User: The target is the bacterial ferric uptake regulation protein.

Target sequence: MESQNVKDTVRQIFTEYLNTNGHRKTPERYAILDTIYSIDGHFDIDTLYSLMADQENFRVSRATLYNTIILLINARLIIKHQFGNSSQYEKSYNRDTHHHQICTQCGQVIEFQNEELQHAIENTKLSRFNLTHYSLYMYGLCSKCDRANKRKKKNNNHKKEK

Starting antibody, with heavy (HC) and light (LC) chains each numbered sequentially: VH: EVQLVESGGGLVQPGGSLRLSCAASGFTVYDNAVHWVRQAPGKGLEWVASILAFFGLTYYADSVKGRFTISADTSKNTAYLQMNSLRAEDTAVYYCAREKDDTLDYWGQGTLVTVSS VL: DIQMTQSPSSLSASVGDRVTITCRASQRVYSDNLLAWYQQKPGKAPKLLIYSASSLESGVPSRFSGSRSGTDFTLTISSLQPEDFATYYCQQEDDSATLTFGQGTKVEIK

In silico complex, binder last:
Amino acid sequence: MESQNVKDTVRQIFTEYLNTNGHRKTPERYAILDTIYSIDGHFDIDTLYSLMADQENFRVSRATLYNTIILLINARLIIKHQFGNSSQYEKSYNRDTHHHQICTQCGQVIEFQNEELQHAIENTKLSRFNLTHYSLYMYGLCSKCDRANKRKKKNNNHKKEK
Amino acid sequence: EVQLVESGGGLVQPGGSLRLSCAASGFTVYDNAVHWVRQAPGKGLEWVASILAFFGLTYYADSVKGRFTISADTSKNTAYLQMNSLRAEDTAVYYCAREKDDTLDYWGQGTLVTVSS
Amino acid sequence: DIQMTQSPSSLSASVGDRVTITCRASQRVYSDNLLAWYQQKPGKAPKLLIYSASSLESGVPSRFSGSRSGTDFTLTISSLQPEDFATYYCQQEDDSATLTFGQGTKVEIK
């Protein structure tokens, strides 16, 4: 549930990016941007394509979609996440989330905030480098998968005791 | 300034191999799709292959599938077309072209490939 | 696969003539931004004229125009000039970034 002020602002940012970099301003590109900024969380290319294909009275090609994703990443309006073997994307304006925990069994991604961790990372001295942003990925088991594994182990032990 | 420079063309016997290079400047091969388009003598334009390096995607015309391989070295900002099992009908001028905004707005000068005994 | 059938394959015309070249797509295209027209002179690489079916590329004279009616796309030269004698190709990019060119239309001096 994105406010209309954010959508207006990202359209303006995208327009300035397209103008500055000599790109054409097409209705398809803005429709893609608007659709992305209506998604809470992350998405992959196939999910975005399906959402665009299901929209009434408007459809874009995959070629247009791929090309627009590159522009949006370069305009810093979306960010690419690499969750293991899965490439996913997320809107990044006013929501630059740096920390992710990823379940290695079910693939669940949970975003979290930790001010002490953020300060430690941002205050790290880097050689000949101005840090602008970062992403953190922590891999493990979510509570549901961990509990399921423990239940499975407990049931197997019960059978053996008999 | 945007430039594409093809190289690697020449005379080759049927069944032979050749690797074409497309050196790009003024844009990145990583962010821009690159296409190979060929033109046989006195004939029209025929699309051959495409690479979308950002996504790791490659596409081929049916006439070259299994024989040609498009690739890119983003550190050298160069695309390649490896052509194997060449046939006489592969004789053509080979152009590389940048795709921007869904059109081929810049083309190289072309490199001639001749497949003849 | 979208196939482009371009007509005529050649034509003869005089300076000042109105010239019309047609491309027909074998199936519906997604949007006009996937259709382009190119001009090629002998020994040269093609040059983009029209993008998105009807939009003029920067630096292209206003005598060139493009239009669409259903699956039919038209390139028009309103008053042919000596530098316009060339071969013209339509081109469509399909959903998966594969390209299809028309077979070309050669415009010759009458």
């Amino acid at each position: 549930m994105e406010s209309q002020n954010v959508k207006d602002t990202v359209r303006q940012i995208f327009t300035e990016y397209l103008n500055t970099n000599g790109h054409r301003k097409t209705p398809e590109r803005y429709a893609i941007l608007d659709t992305i900024y209506s998604i809470d969380g992350h998405f992959d290319i196939d999910t975005l394509y399906s959402l665009m294909a299901d929209q009434e009275n408007f459809r874009v090609s995959r070629a247009t979609l791929y090309n627009t994703i590159i522009l949006l990443i370069n305009a810093r309006l979306i960010i690419k996440h690499q969750f293991g073997n899965s490439s996913q994307y997320e809107k990044s304006y006013n929501r630059d989330t740096h920390h992710h925990q990823i379940c290695t069994q079910c693939g669940q991604v949970i975003e979290f905030q930790n001010e002490e961790l953020q300060h430690a990372i941002e205050n790290t001295k880097l050689s000949r480098f101005n840090l602008t942003h970062y992403s953190l990925y922590m891999y493990g088991l979510c509570s549901k998968c961990d509990r399921a594994n423990k239940r499975k182990k407990k049931n197997n032990n019960h059978k053996k005791e008999k | 300034e945007v430039q594409l420079v093809e190289s690697g063309g020449g005379l080759v016997q049927p069944g032979g191999s050749l690797r074409l290079s497309c050196a790009a400047s003024g844009f990145t091969v990583y962010d821009n799709a690159v296409h190979w388009v060929r033109q046989a003598p006195g004939k029209g334009l025929e699309w051959v292959a495409s690479i979308l390096a950002f996504f790791g995607l490659t596409y081929y015309a049916d006439s070259v599938k299994g024989r040609f391989t498009i690739s890119a070295d983003t550190s050298k900002n160069t695309a390649y077309l490896q052509m194997n099992s060449l046939r006489a009908e592969d004789t053509a001028v080979y152009y590389c072209a940048r795709e921007k905004d869904d059109t081929l707005d810049y083309w190289g000068q072309g490199t001639l490939v001749t497949v003849s005994s | 696969d979208i196939q482009m059938t371009q007509s005529p394959s050649s034509l003869s015309a005089s300076v000042g003539d109105r010239v019309t070249i047609t491309c027909r797509a074998s199936q519906r295209v997604y949007s006009d931004n996937l259709l382009a027209w190119y001009q090629q002179k002998p020994g040269k690489a093609p040059k983009l004229l029209i993008y998105s079916a009807s939009s003029l590329e920067s630096g292209v004279p206003s005598r060139f125009s493009g239009s669409r009616s259903g699956t039919d796309f038209t390139l028009t030269i309103s008053s042919l000039q000596p530098e316009d004698f060339a071969t013209y190709y339509c081109q469509q990019e399909d959903d998966s970034a594969t390209l299809t060119f028309g077979q070309g239309t050669k415009v010759e001096i009458k």

Model: All structures and binding effects discussed here are computed predictions, not measurements.

User: What does the variant with HC D31H and HC D101Q do?

Model: It is predicted to be very harmful. In the parent sequence, HC Asp31 in CDR-H1 rests on target Ile70, while HC Asp101 in CDR-H3 hydrogen-bonds to target His23 and Arg24 and forms a salt bridge with Arg29. Neutral glutamine cannot replace that charge, but the variant has no reliable pose, so the cause is uncertain.

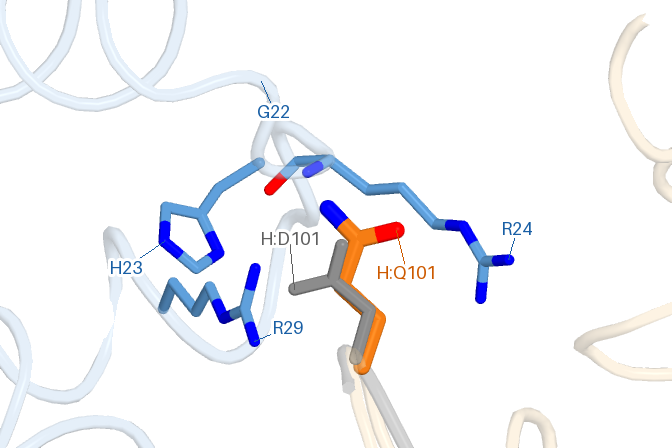
HC D101Q overlaid on the parent pose near His23, Arg24 and Arg29, with the old side chain gray, the new one orange and target residues blue. The close-ups each come from a single predicted structure, whose polar contacts are dashed; the text follows the consensus of the predictions, so the two can differ.

User: What about LC Y30F with LC A97M?

Model: This pair is predicted to be helpful and becomes the parent sequence. In CDR-L3, LC Ala97 only grazes target Ala63, whereas methionine lies against Arg62, Ala63 and Tyr66. In CDR-L1, LC Phe30 keeps little of tyrosine's contact with target Arg59 and Ser61. Fuller nonpolar packing at LC 97 may explain the gain, though neither mutation is tested alone.

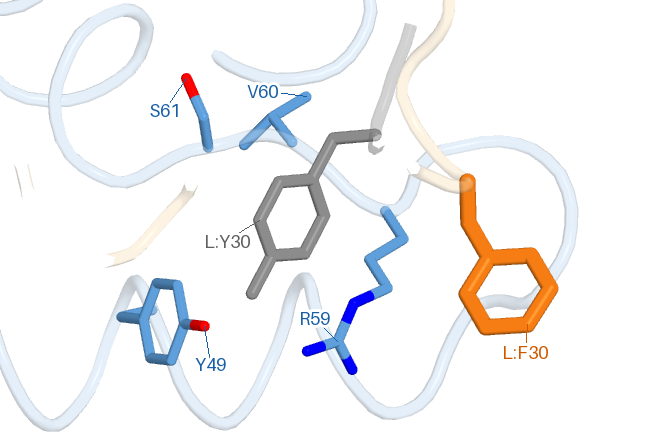
LC Y30F near target Tyr49, Arg59, Val60 and Ser61.

User: And LC D95L with LC M97S?

Model: The prediction is harmful. In CDR-L3, LC Asp95 hydrogen-bonds to target Tyr49 and pairs with Arg59, and leucine can do neither. LC Ser97 trades methionine's packing for a hydrogen bond to the target's Ala63 backbone. Both side chains seem less suited to their neighbors.

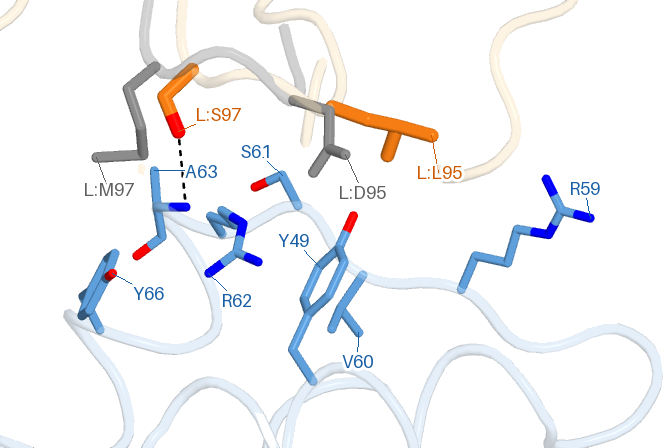
LC D95L and M97S near target Tyr49, Arg59, Arg62, Ala63 and Tyr66.

User: How do HC F54V and LC S31D fare?

Model: Together they are predicted to be harmful. HC Phe54 in CDR-H2 spans target Ile70, Ile73 and Lys80, but the smaller valine reaches only Ile70. LC Asp31 loses serine's hydrogen bond to the target's Arg59 backbone and brings a negative charge near Glu28, which probably repels it.

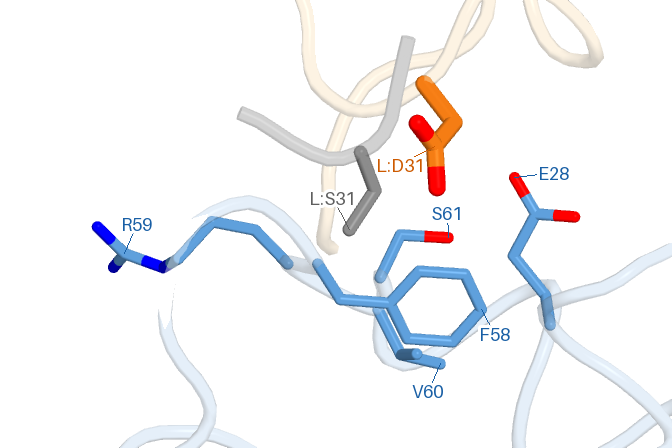
LC S31D near target Glu28 and Arg59.

User: What happens with LC D32G and LC Y51L?

Model: They are predicted to be harmless but bring no gain, so the parent sequence stays. LC Asp32 only skims target Glu28, while glycine bonds to it through the backbone. At framework position LC 51, leucine packs against target Arg24 as tyrosine does. CDR-H3 loses some hydrogen bonding to Arg24, perhaps offsetting any benefit.

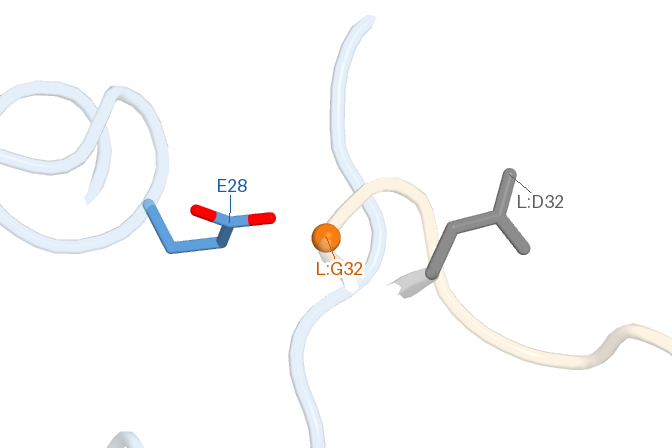
LC D32G beside target Glu28.

User: What does HC F55Y do?

Model: The mutation is predicted to be helpful and is carried forward. Tyrosine keeps this CDR-H2 ring against the target's helical Tyr66, Ile69 and Ile70, extends to Ile45, and hydrogen-bonds to the Tyr66 backbone. The hydroxyl apparently adds a polar anchor without sacrificing hydrophobic packing. HC Asp31 also gains a hydrogen bond to target Asn74.

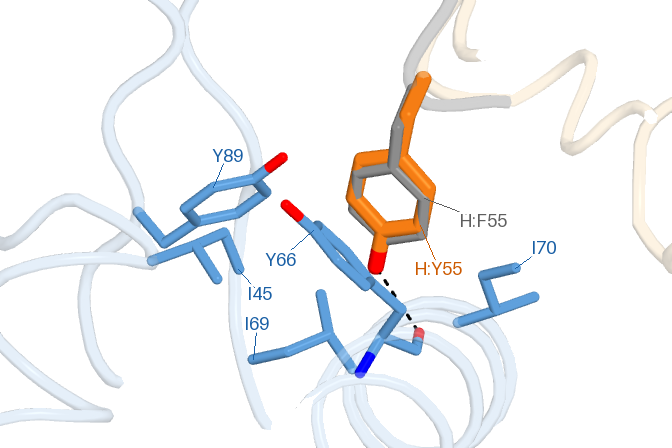
HC F55Y among target Ile45, Tyr66, Ile69 and Ile70.

User: How about LC Y51N with LC D95E?

Model: This variant is predicted to be harmful. LC Asn51 retains contact with target Arg24 and adds a hydrogen bond. LC Glu95 still bonds to target Tyr49, but loses aspartate's packing there and its bond to the Arg62 backbone. The longer acid may fit less well.

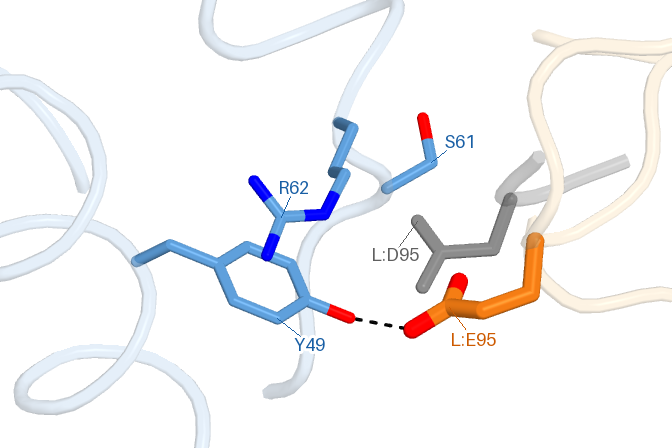
LC D95E near target Tyr49, Ser61 and Arg62.

User: And HC Y55H with HC D102A?

Model: The predicted effect is very harmful. HC His55 preserves most of tyrosine's contacts but misses target Ile45. In CDR-H3, HC Asp102 hydrogen-bonds to target Thr64 and Asn67, whereas alanine makes no lasting contact. HC Asp101 also loses its bond to target His23, suggesting a wider loosening of the loop.

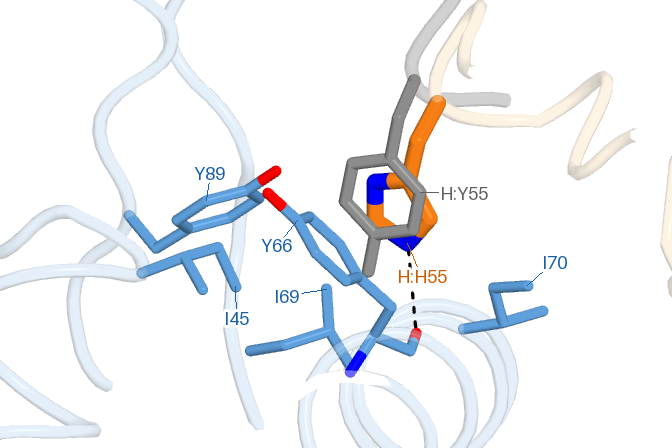
HC Y55H among target Ile45, Tyr66, Ile69 and Ile70.

User: What if LC Y51N is paired with HC L52I?

Model: That combination is predicted to be harmful. HC Leu52 in CDR-H2 lies against target Tyr66, while isoleucine, branched nearer the backbone, only brushes Ile70. LC Asn51 again hydrogen-bonds to target Arg24. Since both variants containing it fall behind, it may share the blame.

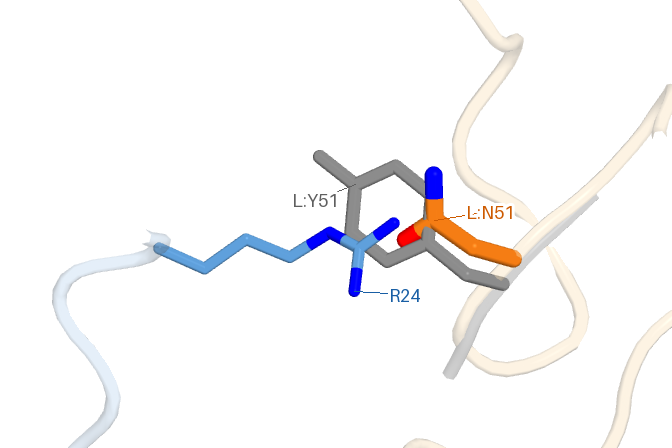
LC Y51N beside target Arg24.

User: What about LC T98V?

Model: It is predicted to be harmless, and the parent sequence is unchanged. Neither threonine nor the similarly shaped valine makes sustained target contact from this CDR-L3 position.

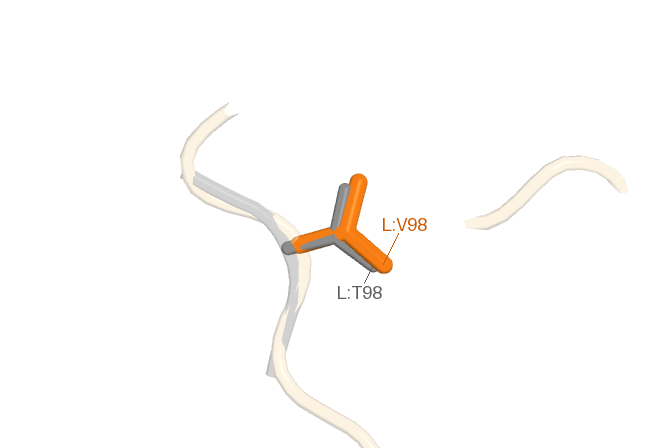
LC T98V, with no target residue close enough to draw.

User: How do HC F54I and LC F30L fare?

Model: They are predicted to be very harmful. In the parent sequence, HC Phe54 covers target Ile70, Ile73 and Lys80, and LC Phe30 now lies along the Arg59 to Ser61 loop. Smaller aliphatic side chains may not replace these flat rings, though the variant gives no trustworthy pose to check.

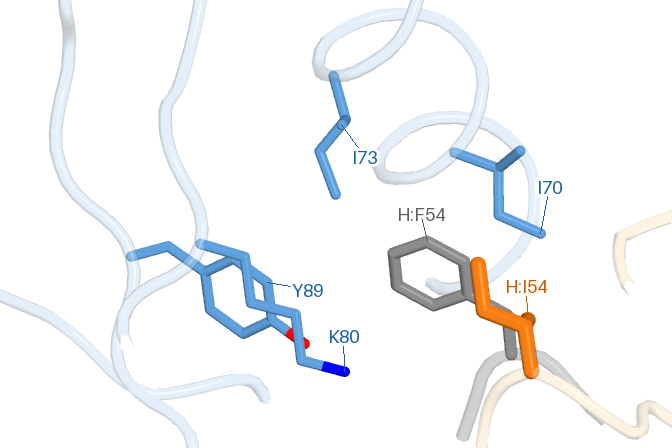
HC F54I near target Ile70, Ile73 and Lys80.

User: And HC Y55R with LC N33V?

Model: A very harmful effect is predicted. Arginine puts a charge where HC Tyr55 meets a largely hydrophobic patch, and valine cannot make the hydrogen bond from LC Asn33 in CDR-L1 to target Thr64. Either could matter, but the pose is too uncertain to tell.

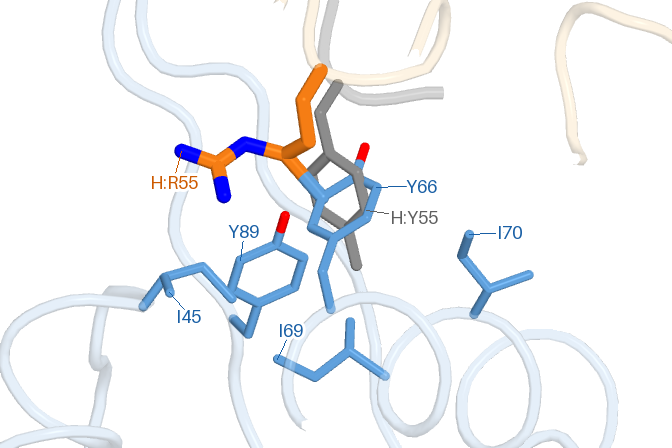
HC Y55R near target Ile45, Tyr66, Ile69 and Ile70.

User: What do HC K100G and LC M97L do?

Model: They are predicted to be helpful and join the parent sequence. HC Lys100 in CDR-H3 bonds to the backbone of target Asn21 and Gly22 and leans on His23, while glycine merely grazes Arg24. LC Leu97 keeps only Ala63 from methionine's target contacts. These losses do not explain the gain. Glycine might let the loop settle differently, since HC Asp101 now also packs against target Arg29.

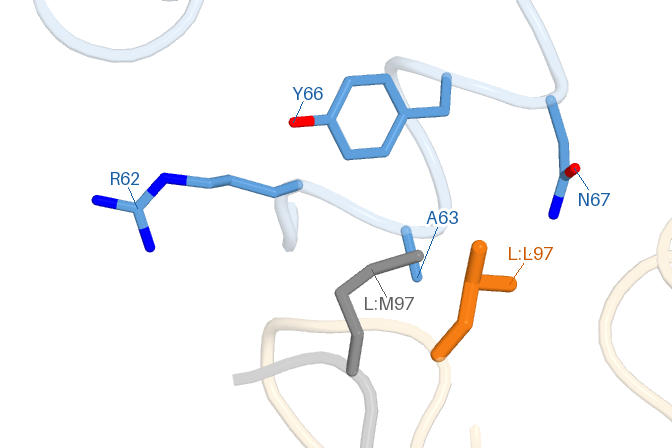
LC M97L near target Arg62, Ala63 and Tyr66.

User: What about HC D101A with LC Y51E?

Model: This variant is predicted to be very harmful. HC Ala101 gives up aspartate's contacts with target His23, Arg24 and Arg29, and instead bonds to Asn67 through its backbone. LC Glu51 gains a salt bridge with target Arg24, which apparently cannot make up for that loss.

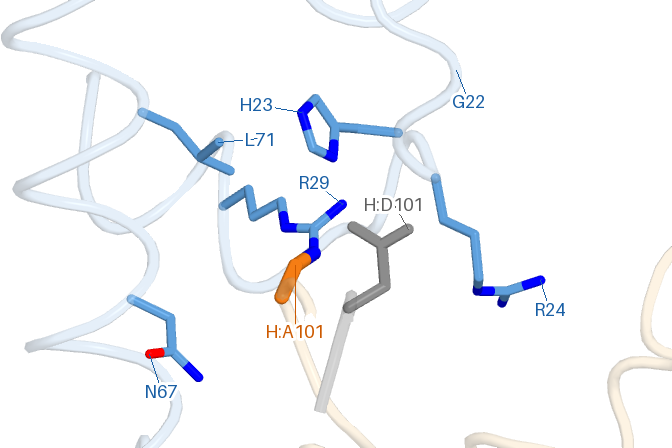
HC D101A near target His23, Arg24, Arg29 and Asn67.

User: And HC D31W with LC F30E?

Model: The pair is predicted to be harmful. HC Trp31 spreads over target Ile70, Ile73 and Asn74 but loses aspartate's hydrogen bond to Asn74. LC Glu30 hardly reaches target Arg59 and Ser61, where phenylalanine packs, so an opposite charge seems a poor substitute for the ring.

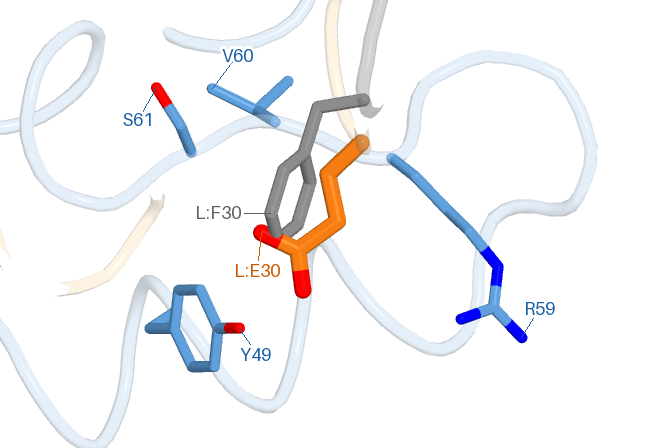
LC F30E near target Arg59, Val60 and Ser61.

User: How do HC L57D and LC N33L fare?

Model: The prediction for them is harmful. HC Leu57 in CDR-H2 rests on target Tyr66, which the charged aspartate scarcely contacts. LC Leu33 stays against target Glu28 but lacks asparagine's hydrogen bond to Thr64. Each swap plausibly mismatches the polarity of its site.

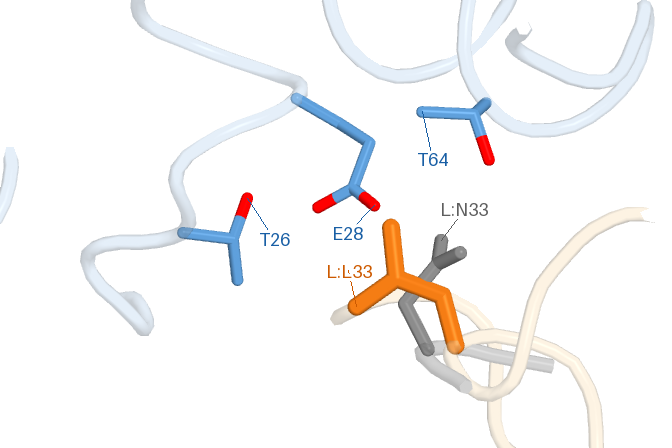
LC N33L near target Thr26, Glu28 and Thr64.

User: Which design is best overall, and what does this target want?

Model: The best carries HC F55Y, HC K100G, LC Y30F and LC A97L. It is predicted to bind far better than the start, with a confidently modelled interface.

Final sequence: VH: EVQLVESGGGLVQPGGSLRLSCAASGFTVYDNAVHWVRQAPGKGLEWVASILAFYGLTYYADSVKGRFTISADTSKNTAYLQMNSLRAEDTAVYYCAREGDDTLDYWGQGTLVTVSS VL: DIQMTQSPSSLSASVGDRVTITCRASQRVFSDNLLAWYQQKPGKAPKLLIYSASSLESGVPSRFSGSRSGTDFTLTISSLQPEDFATYYCQQEDDSLTLTFGQGTKVEIK

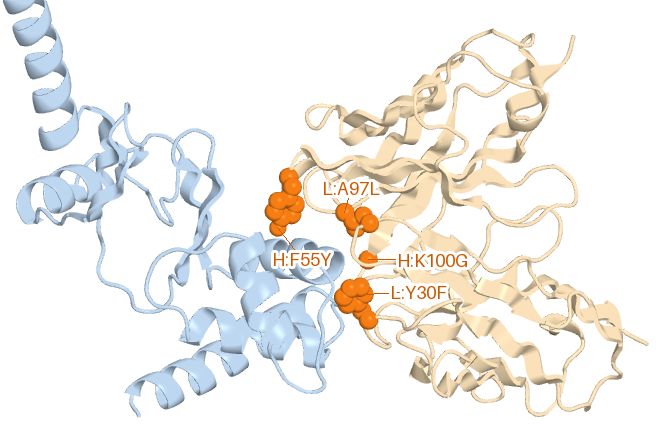
The final complex, with the target pale blue, the binder pale orange and side chains that differ from the start as orange spheres.

The predictions favor hydrophobic CDR-H2 side chains over the target helix bearing Tyr66, Ile70 and Ile73: phenylalanine at HC 54, leucine at HC 52 and 57, and tyrosine at HC 55, the only gain traced to a single mutation. They also favor a ring at LC 30 and a larger nonpolar residue than alanine at LC 97, against target Ala63.

Around that packing, they favor short polar side chains: HC Asp101 for target His23 and Arg29, HC Asp102 for Asn67, LC Asp95 for Tyr49 and Arg62, and LC Asn33 for Thr64. HC 100 accepts glycine, and LC 98 tolerates valine.

Most evidence comes from paired mutations, but the predictions argue against removing those aspartates, shrinking the CDR-H2 rings, placing charge on the hydrophobic patch, or putting an acid at LC 31 beside target Glu28.